# Substitutions in a minibinder against a Methanopyrus kandleri CBS-domain protein

The target was a CBS-domain-containing protein from Methanopyrus kandleri.

Target sequence: MPERLYVRDYMVVGVAQVRMTDTVRDAVREMARAGVHGLAVVGLDGELVGVLEEEHIMDLVVERRGDWADILETPVEKVMNPEPAIV

Starting binder sequence: MSEEDIELLLYLIFLLLLRRRRLGRSISEVYEEAYRIMRKRFGVDISREEVFRKMDEYRRRMLRYRRRRRRRRRRRRRRRRR

Modelled complex:
């Protein structure tokens, strides 16, 4: 059996990620660090469970009218688009 | 609002404005819009000069990241050809 990590090899090349239990603060830090506007969201076993884009966060910011401190503490899983994980 | 929280918000606004960038808008017009959003929409007490400085840093950081990605991909292709 090949030893290669398929998803991790792609992640190293160009896809930043966060865990579903991380906060929005963690996600924006990672976006800034990697210079990206979207992140793969992984579950406890490393599986892809969704995608988080800056758009999802900004929609929440607009909806909650500047409650940025509370938004920063929101778990990623509550903000992410779970569609890649839902088929 | 802490200084880090302000920076994270500004970075998110930077990403939003780059994604929605329209034809013909200069980089300084984008920075001016970011300043207006920070001041008027979010009530953040931040100077225009500070916003411009941070936005330019974010832009340079993004360009450095993209250059490193291109160089790594080119090295991998060259290794495979050998």
């Amino acid at each position: 059996m090949p030893e290669r990590l398929y998803v991790r090899d792609y992640m190293v090349v160009g896809v930043a990620q966060v865990r579903m239990t991380d906060t929005v603060r963690d996600a924006v830090r990672e976006m800034a660090r990697a210079g990206v506007h979207g992140l793969a969201v992984v579950g406890l076993d490393g599986e892809l469970v969704g995608v988080l884009e800056e758009e999802h966060i900004m929609d929440l910011v607009v909806e909650r009218r500047g409650d940025w401190a509370d938004i920063l503490e929101t778990p990623v899983e509550k903000v992410m688009n779970p569609e890649p994980a839902i088929v | 609002m802490s200084e880090e929280d302000i920076e994270l918000l500004l970075y998110l606004i930077f990403l939003l404005l780059l994604r929605r960038r329209r034809l013909g808008r200069s980089i300084s017009e984008v920075y001016e819009e970011a300043y207006r959003i920070m001041r008027k929409r979010f009530g953040v007490d931040i100077s225009r000069e500070e916003v411009f400085r941070k936005m330019d840093e974010y832009r340079r950081r993004m360009l450095r990241y993209r250059r490193r990605r291109r160089r790594r991909r080119r090295r991998r292709r060259r290794r495979r050809r050998r």

Nothing was tested at the bench, and all structures and binding effects were computed.

## Around target Trp68 and the binder's third helix

The variant carrying D5H and Y65Q was predicted to bind more weakly than the parent sequence. In binder helix 1, Asp5 had formed a salt bridge with target Arg25 and a backbone hydrogen bond to Trp68, and touched Leu72. In helix 3, Tyr65 had rested against target Ala34 and Val36. The variant could not be placed reliably, and neither substitution could be singled out.

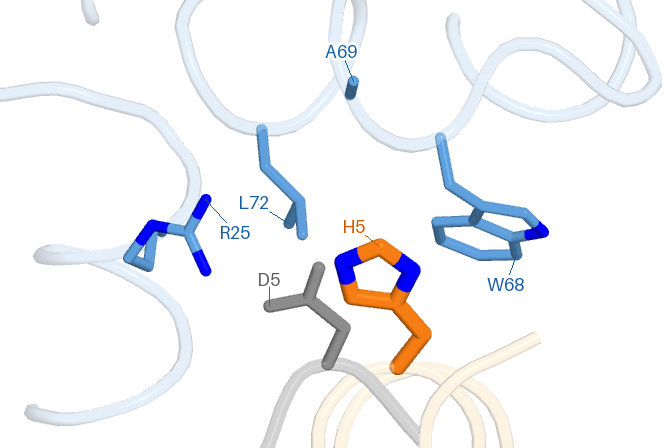
D5H near target Arg25, Trp68, Ala69 and Leu72, with the old side chain gray, the new one orange and target residues blue. Dashes in these pictures mark polar contacts in a single prediction; the description keeps to bonds found in a majority of the models.

With L9F and R41Q, predicted binding was much weaker. Binder Leu9 had leaned on target Trp68, while Arg41 in helix 2 only grazed target Val62. Phenylalanine may have fitted poorly beside the indole ring, but the binding geometry was uncertain.

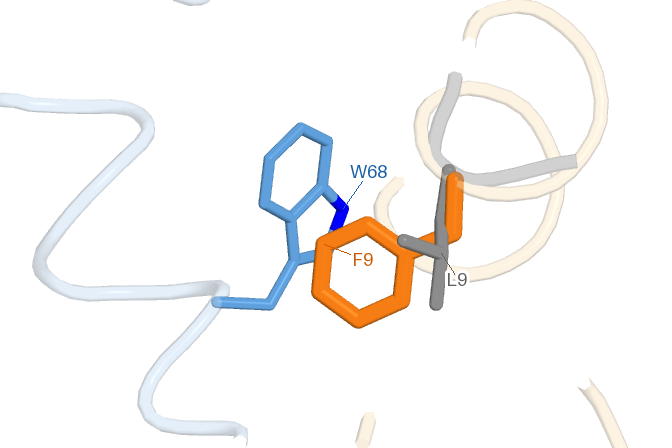
L9F beside target Trp68, with the variant superposed on the earlier pose.

R69L and R76Q left predicted binding essentially unchanged and were not retained. These helix 3 arginines had brushed the target around Val13, and their replacements made no lasting contact, suggesting that neither contributed much.

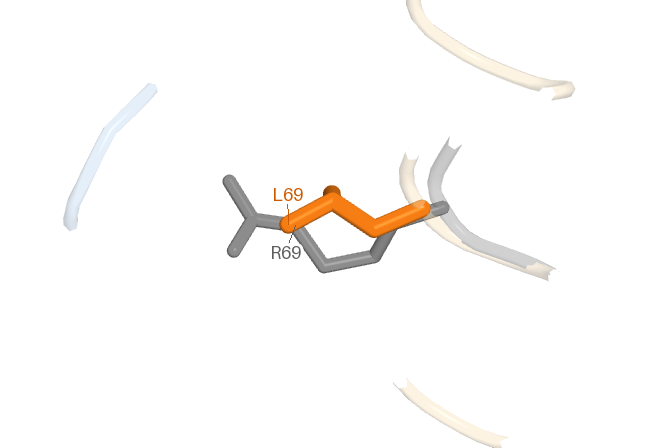
R69L, with the old binder superposed on the new pose and no target residue near enough to draw.

L9M alone was predicted to weaken binding. No dependable pose emerged, but branched leucine may have suited target Trp68 better than flexible methionine did.

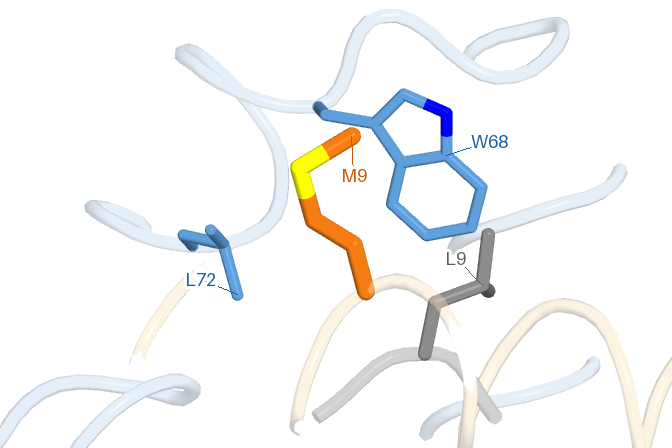
L9M near target Trp68 and Leu72.

## Helix 1 along target Met31, His37 and Glu54

A variant combining Y11E and R19F was predicted to bind far more weakly. Binder Tyr11 had lain against target Met31 and Ala32, hydrogen bonding to the Met31 backbone, and Arg19 had paired with target Glu54 and Glu55. The substitutions removed both the ring and the positive charge, though the modelled complex was too uncertain to show which mattered.

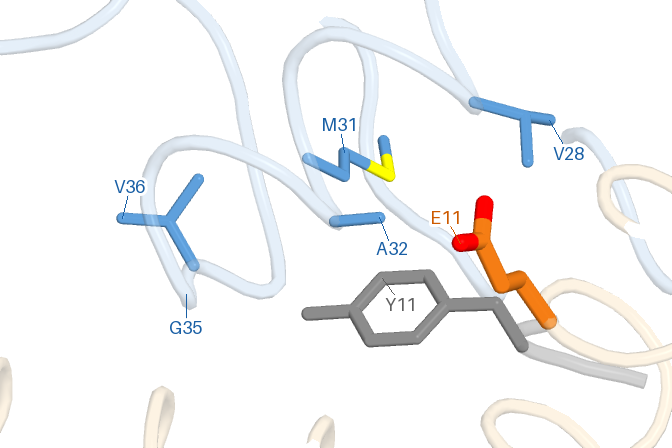
Y11E near target Met31, Ala32 and Val36.

L16R with L23P was predicted to bind more tightly and became the parent sequence. Binder Leu16 had touched only target Met58. Arg16 kept that contact and added salt bridges to target Glu54 and Asp59, although binder Arg19 stopped lying against Glu54. Arginine, with its aliphatic stem and charged tip, plausibly suited a methionine flanked by acids. Loop position 23 had no persistent target contact before or after, but an indirect effect of proline could not be excluded.

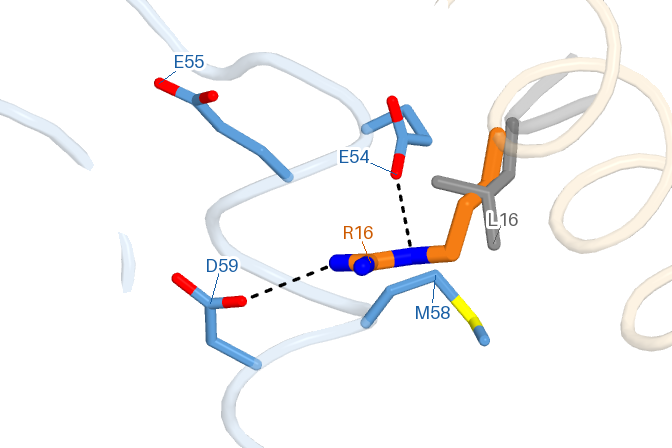
L16R among target Glu54, Glu55, Met58 and Asp59.

Predicted binding weakened with L12Y and L15M. Binder Leu12 had nestled among target Val28, Glu54, Ile57, Met58 and Trp68. Tyr12 hydrogen bonded to the backbone of Glu54 and Met58 but lost Val28. Met15 kept leucine's contacts with target His37 and Glu54 and added Met31. Binder Arg16 lost its salt bridge to target Asp59, so the larger side chains may have disturbed the neighboring fit.

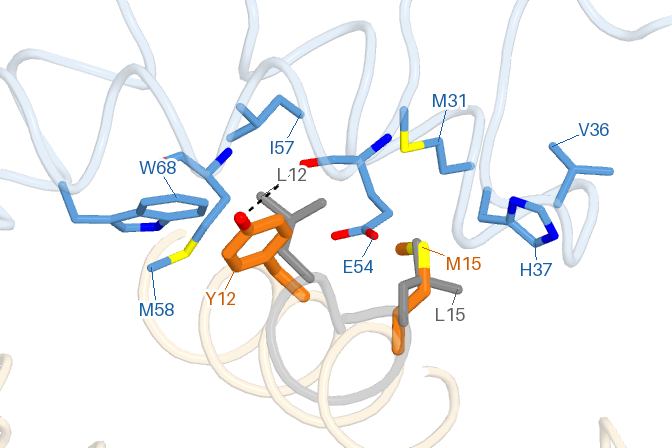
L12Y and L15M near target Met31, His37, Glu54, Ile57, Met58 and Trp68.

L15Y was predicted to bind about as tightly as the parent sequence and was not kept. Tyrosine preserved the contacts with target His37 and Glu54 and added a hydrogen bond to His37. The site apparently accepted a ring without rewarding it.

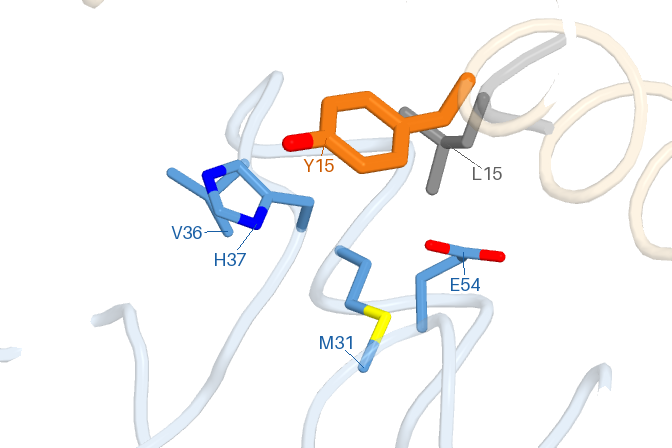
L15Y beside target Met31, Val36, His37 and Glu54.

The Y11N and R19K variant was predicted to bind more weakly. Binder Tyr11 had been hydrogen bonding to the backbone of target Met31 and Val36 while covering Met31 and Ala32, whereas the shorter Asn11 reached only Ala32. Lys19 formed salt bridges with target Glu53, Glu54 and Glu55, where arginine had just skimmed Glu54, but binder Arg16 lost its own bridge to Glu54. The new ion pairs seemingly did not offset these losses.

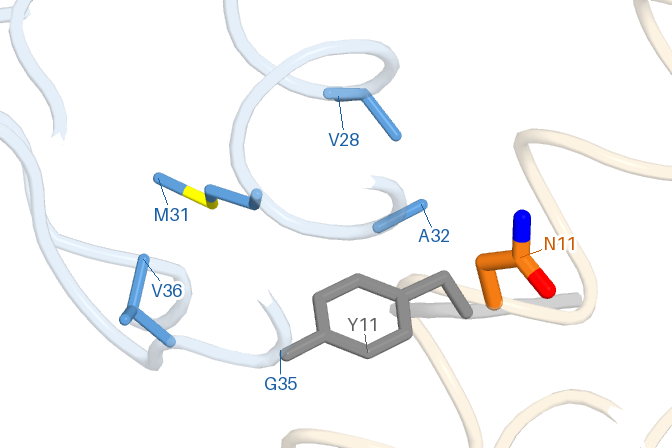
Y11N near target Met31, Ala32 and Val36.

L15K was predicted to weaken binding sharply. Where leucine had made packing contacts, lysine hydrogen bonded to target His37 and the Val36 backbone and formed a salt bridge with Glu54. However, binder Tyr11 lost its bond to Val36 and Arg16 its bridge to Glu54, and binder Arg41 came close to the like-charged target Arg65. Lysine may have competed for partners that its neighbors already served.

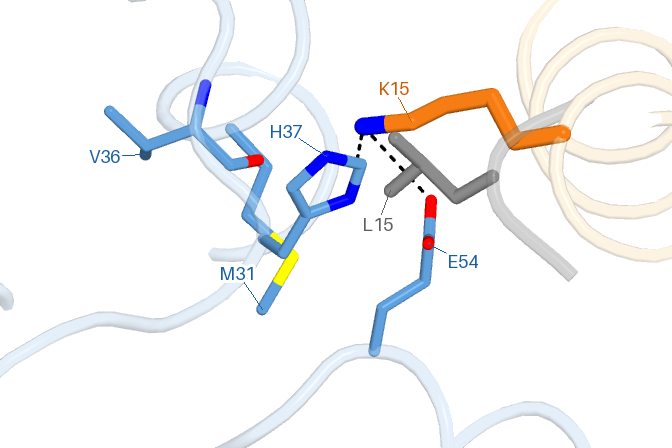
L15K among target Met31, Val36, His37 and Glu54.

L8W together with L15M also gave much weaker predicted binding. Binder Leu8 had sat against target Val28 and Arg29, and Leu15 against His37 and Glu54. Tryptophan may have been too bulky for the target helix, but the pose was unreliable and the substitutions were not separated.

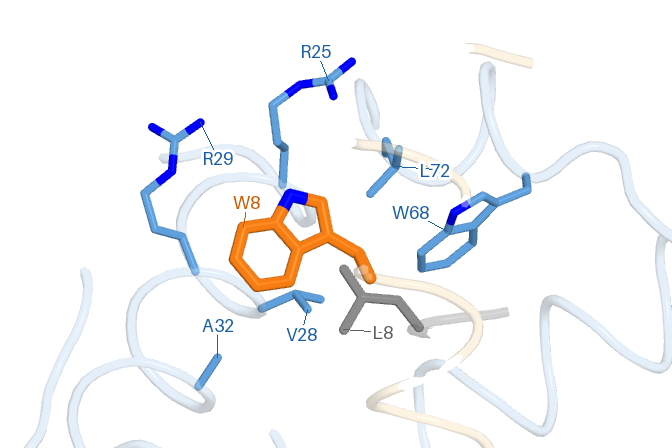
L8W near target Arg25, Val28, Arg29 and Trp68.

## The flanking helices and the Arg25 edge

F42W and Y65L made no appreciable difference to predicted binding and were set aside. In binder helix 2, Trp42 extended phenylalanine's contact with target Val61 to Gly66 and Trp68. Leu65 touched target Ala34, where tyrosine had touched Val36. Binder Tyr11 lost its hydrogen bonds to the target backbone while new contacts appeared elsewhere, so gains and losses may have cancelled.

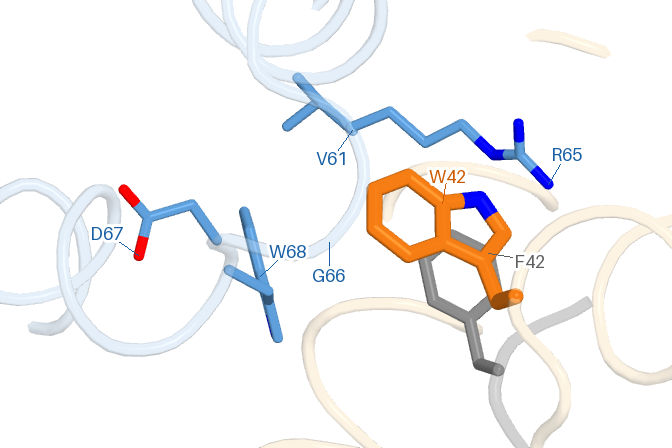
F42W near target Val61, Gly66 and Trp68.

D5A alone was predicted to bind far more weakly. Alanine touched target Trp68 but gave up aspartate's salt bridge to Arg25, its backbone hydrogen bond to Trp68 and its contact with Leu72. Binder Leu12 also came away from Trp68. Although binder Glu4 picked up Arg25, the result suggested that the acid at position 5 anchored this end of the helix.

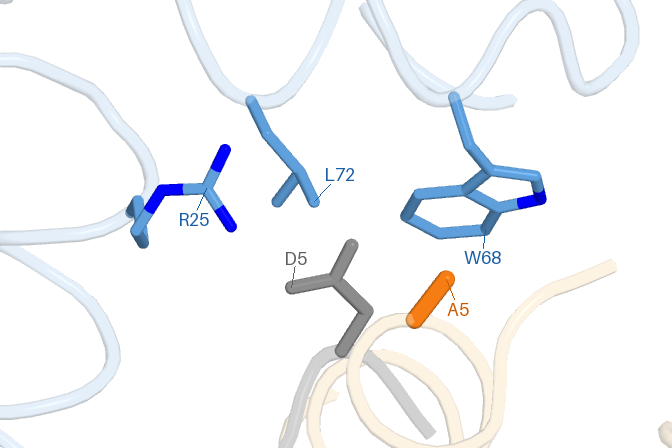
D5A near target Arg25, Trp68 and Leu72.

With Y11S and R72W, the binder was predicted to bind more weakly. Ser11 scarcely reached target Ala32 and lacked tyrosine's hydrogen bonds to the Met31 and Val36 backbone. Trp72 did not maintain arginine's contact with target Val13. The binder shifted, separating its Leu12 from target Val28 and its Arg16 from target Asp59, and either substitution could have been responsible.

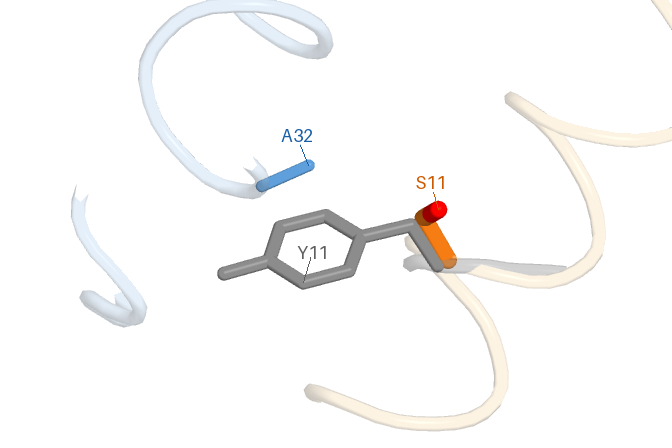
Y11S beside target Ala32, with the old binder superposed on the new pose.

D5E was predicted to tighten binding and was carried into the parent sequence. Glutamate retained aspartate's interactions with target Arg25, Trp68 and Leu72, and binder Glu4 gained a salt bridge to Arg25. The extra methylene may have eased the geometry while preserving the charge, and glutamate also generally favors helices more than aspartate does.

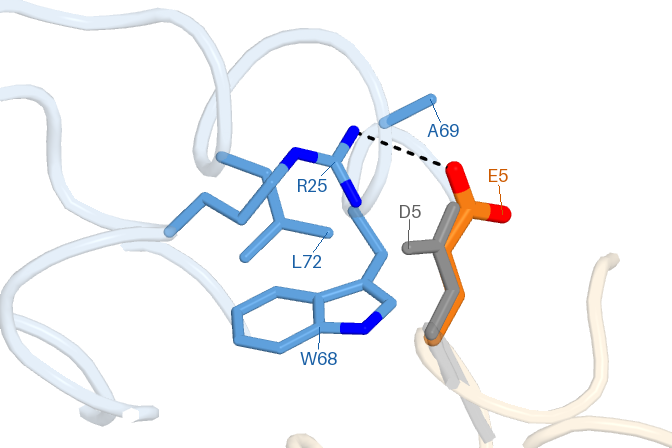
D5E among target Arg25, Trp68, Ala69 and Leu72.

## The His37 loop and the nonpolar face of helix 1

The variant with L15V and Y65S was predicted to bind more tightly, and both substitutions joined the parent sequence. Val15 kept leucine's contacts with target His37 and Glu54, and binder Arg19 now also lay against His37. Ser65 only lightly touched target Ala34, Gly35 and Val36, where tyrosine had rested on Val36. The smaller residues may have let the binder settle against this loop, but the contacts explained little and neither substitution was tested alone.

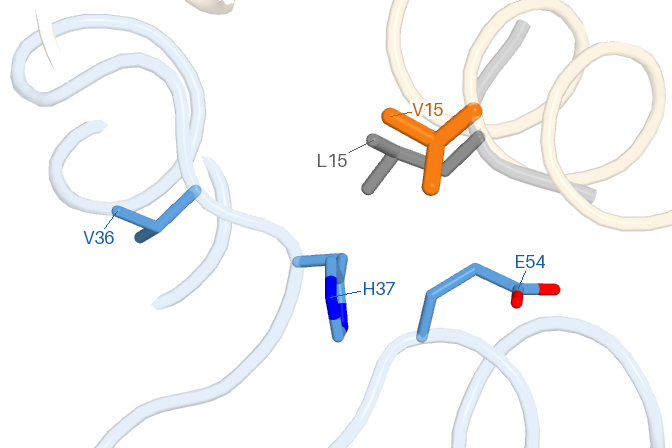
L15V beside target Val36, His37 and Glu54.

L8F and R68E were predicted to weaken binding considerably. Phe8 spread beyond leucine's partners, target Val28 and Arg29, onto Arg25 and Leu72. Binder Glu5 lost its salt bridge to Arg25 and its backbone hydrogen bond to Trp68, and Leu12 lost Val28, suggesting that the ring crowded its neighbors. Binder Glu68 lacked arginine's faint contact with target Ala34 and may also have contributed.

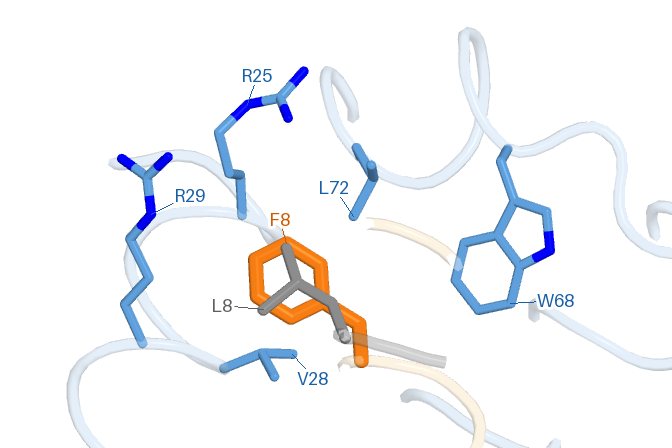
L8F among target Arg25, Val28, Arg29, Trp68 and Leu72.

Much weaker binding was likewise predicted for L9K with R19K. Lys9 still touched target Trp68, but binder Met1 lost its contact with that residue and Glu5 its backbone hydrogen bond. Binder Glu4 also parted from target Arg25. Lys19 kept arginine's salt bridge to target Glu54 but not its contact with His37. A charge at position 9 may have unsettled the helix's N-terminal end, though the effects could not be separated.

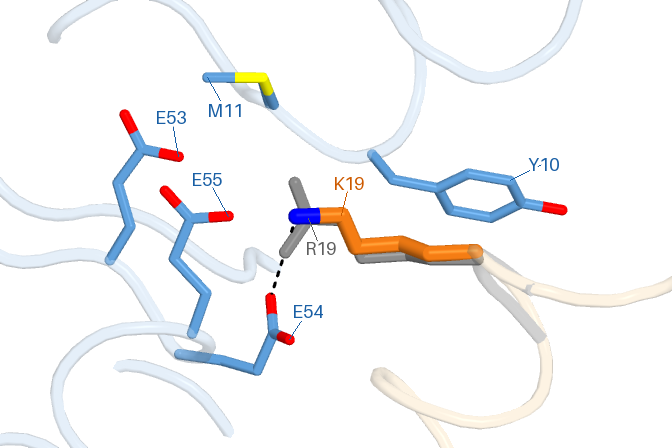
R19K near target Glu53, Glu54 and Glu55, with the old binder superposed on the new pose.

The L8F and R19K variant was predicted to bind far more weakly than the parent sequence. Binder Leu8 had contacted target Val28 and Arg29, and Arg19 had engaged His37 and Glu54. No trustworthy pose was obtained, although the outcome was consistent with crowding by larger residues at position 8.

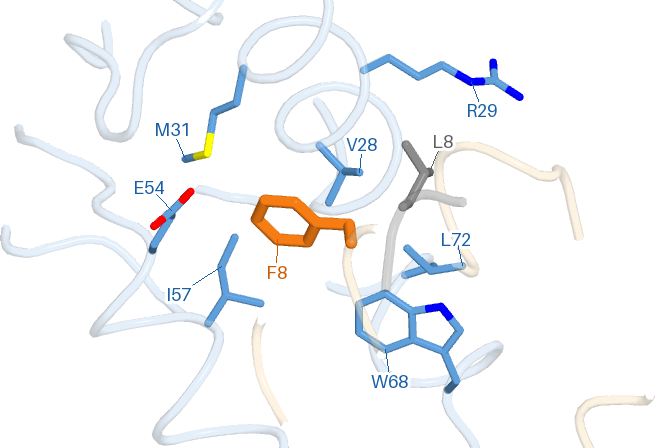
L8F near target Val28, Arg29, Trp68 and Leu72.

## The overall interface

The best design carried D5E, L15V, L16R, L23P and Y65S. It was predicted to bind far more tightly than the starting binder, with a confidently modelled interface.

Final binder sequence: MSEEEIELLLYLIFVRLLRRRRPGRSISEVYEEAYRIMRKRFGVDISREEVFRKMDEYRRRMLRSRRRRRRRRRRRRRRRRR

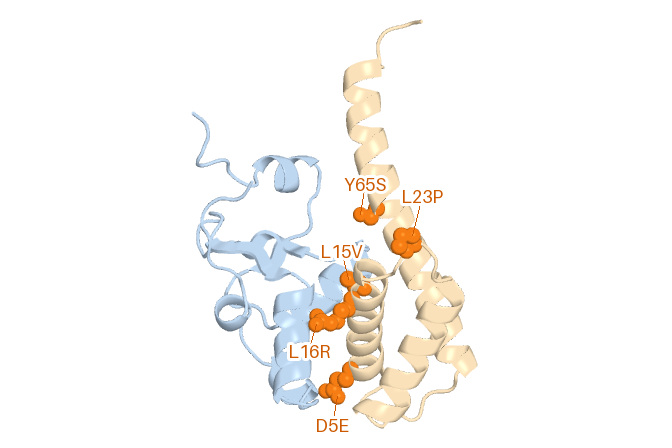
The final complex, with the target pale blue, the binder pale orange and side chains that differ from the start as orange spheres.

The predictions favored a binder whose first helix carried the interface, with a nonpolar middle and oppositely charged ends. At one end, binder Glu4 and Glu5 faced target Arg25, with Glu4 also reaching Arg29, and glutamate was preferred at position 5. In the middle, leucines at binder positions 8, 9 and 12 fitted against target Val28, Ile57, Met58 and Trp68, while Tyr11 covered Met31 and Ala32 and bonded to the backbone. At the other end, binder Arg16 and Arg19 met the target's acidic patch around Glu54 and Asp59. Position 15 accepted uncharged valine, leucine or tyrosine beside target His37, and the flanking helices tolerated several changes.

The predictions disfavored removing the acid at binder position 5, putting lysine at 15 or replacing Leu9. Aromatic residues at 8 or 12 and the loss of Tyr11 or Arg19 also accompanied weaker predicted binding, though only in paired substitutions. New contacts were generally not favored when they came at the expense of those that neighboring residues already made.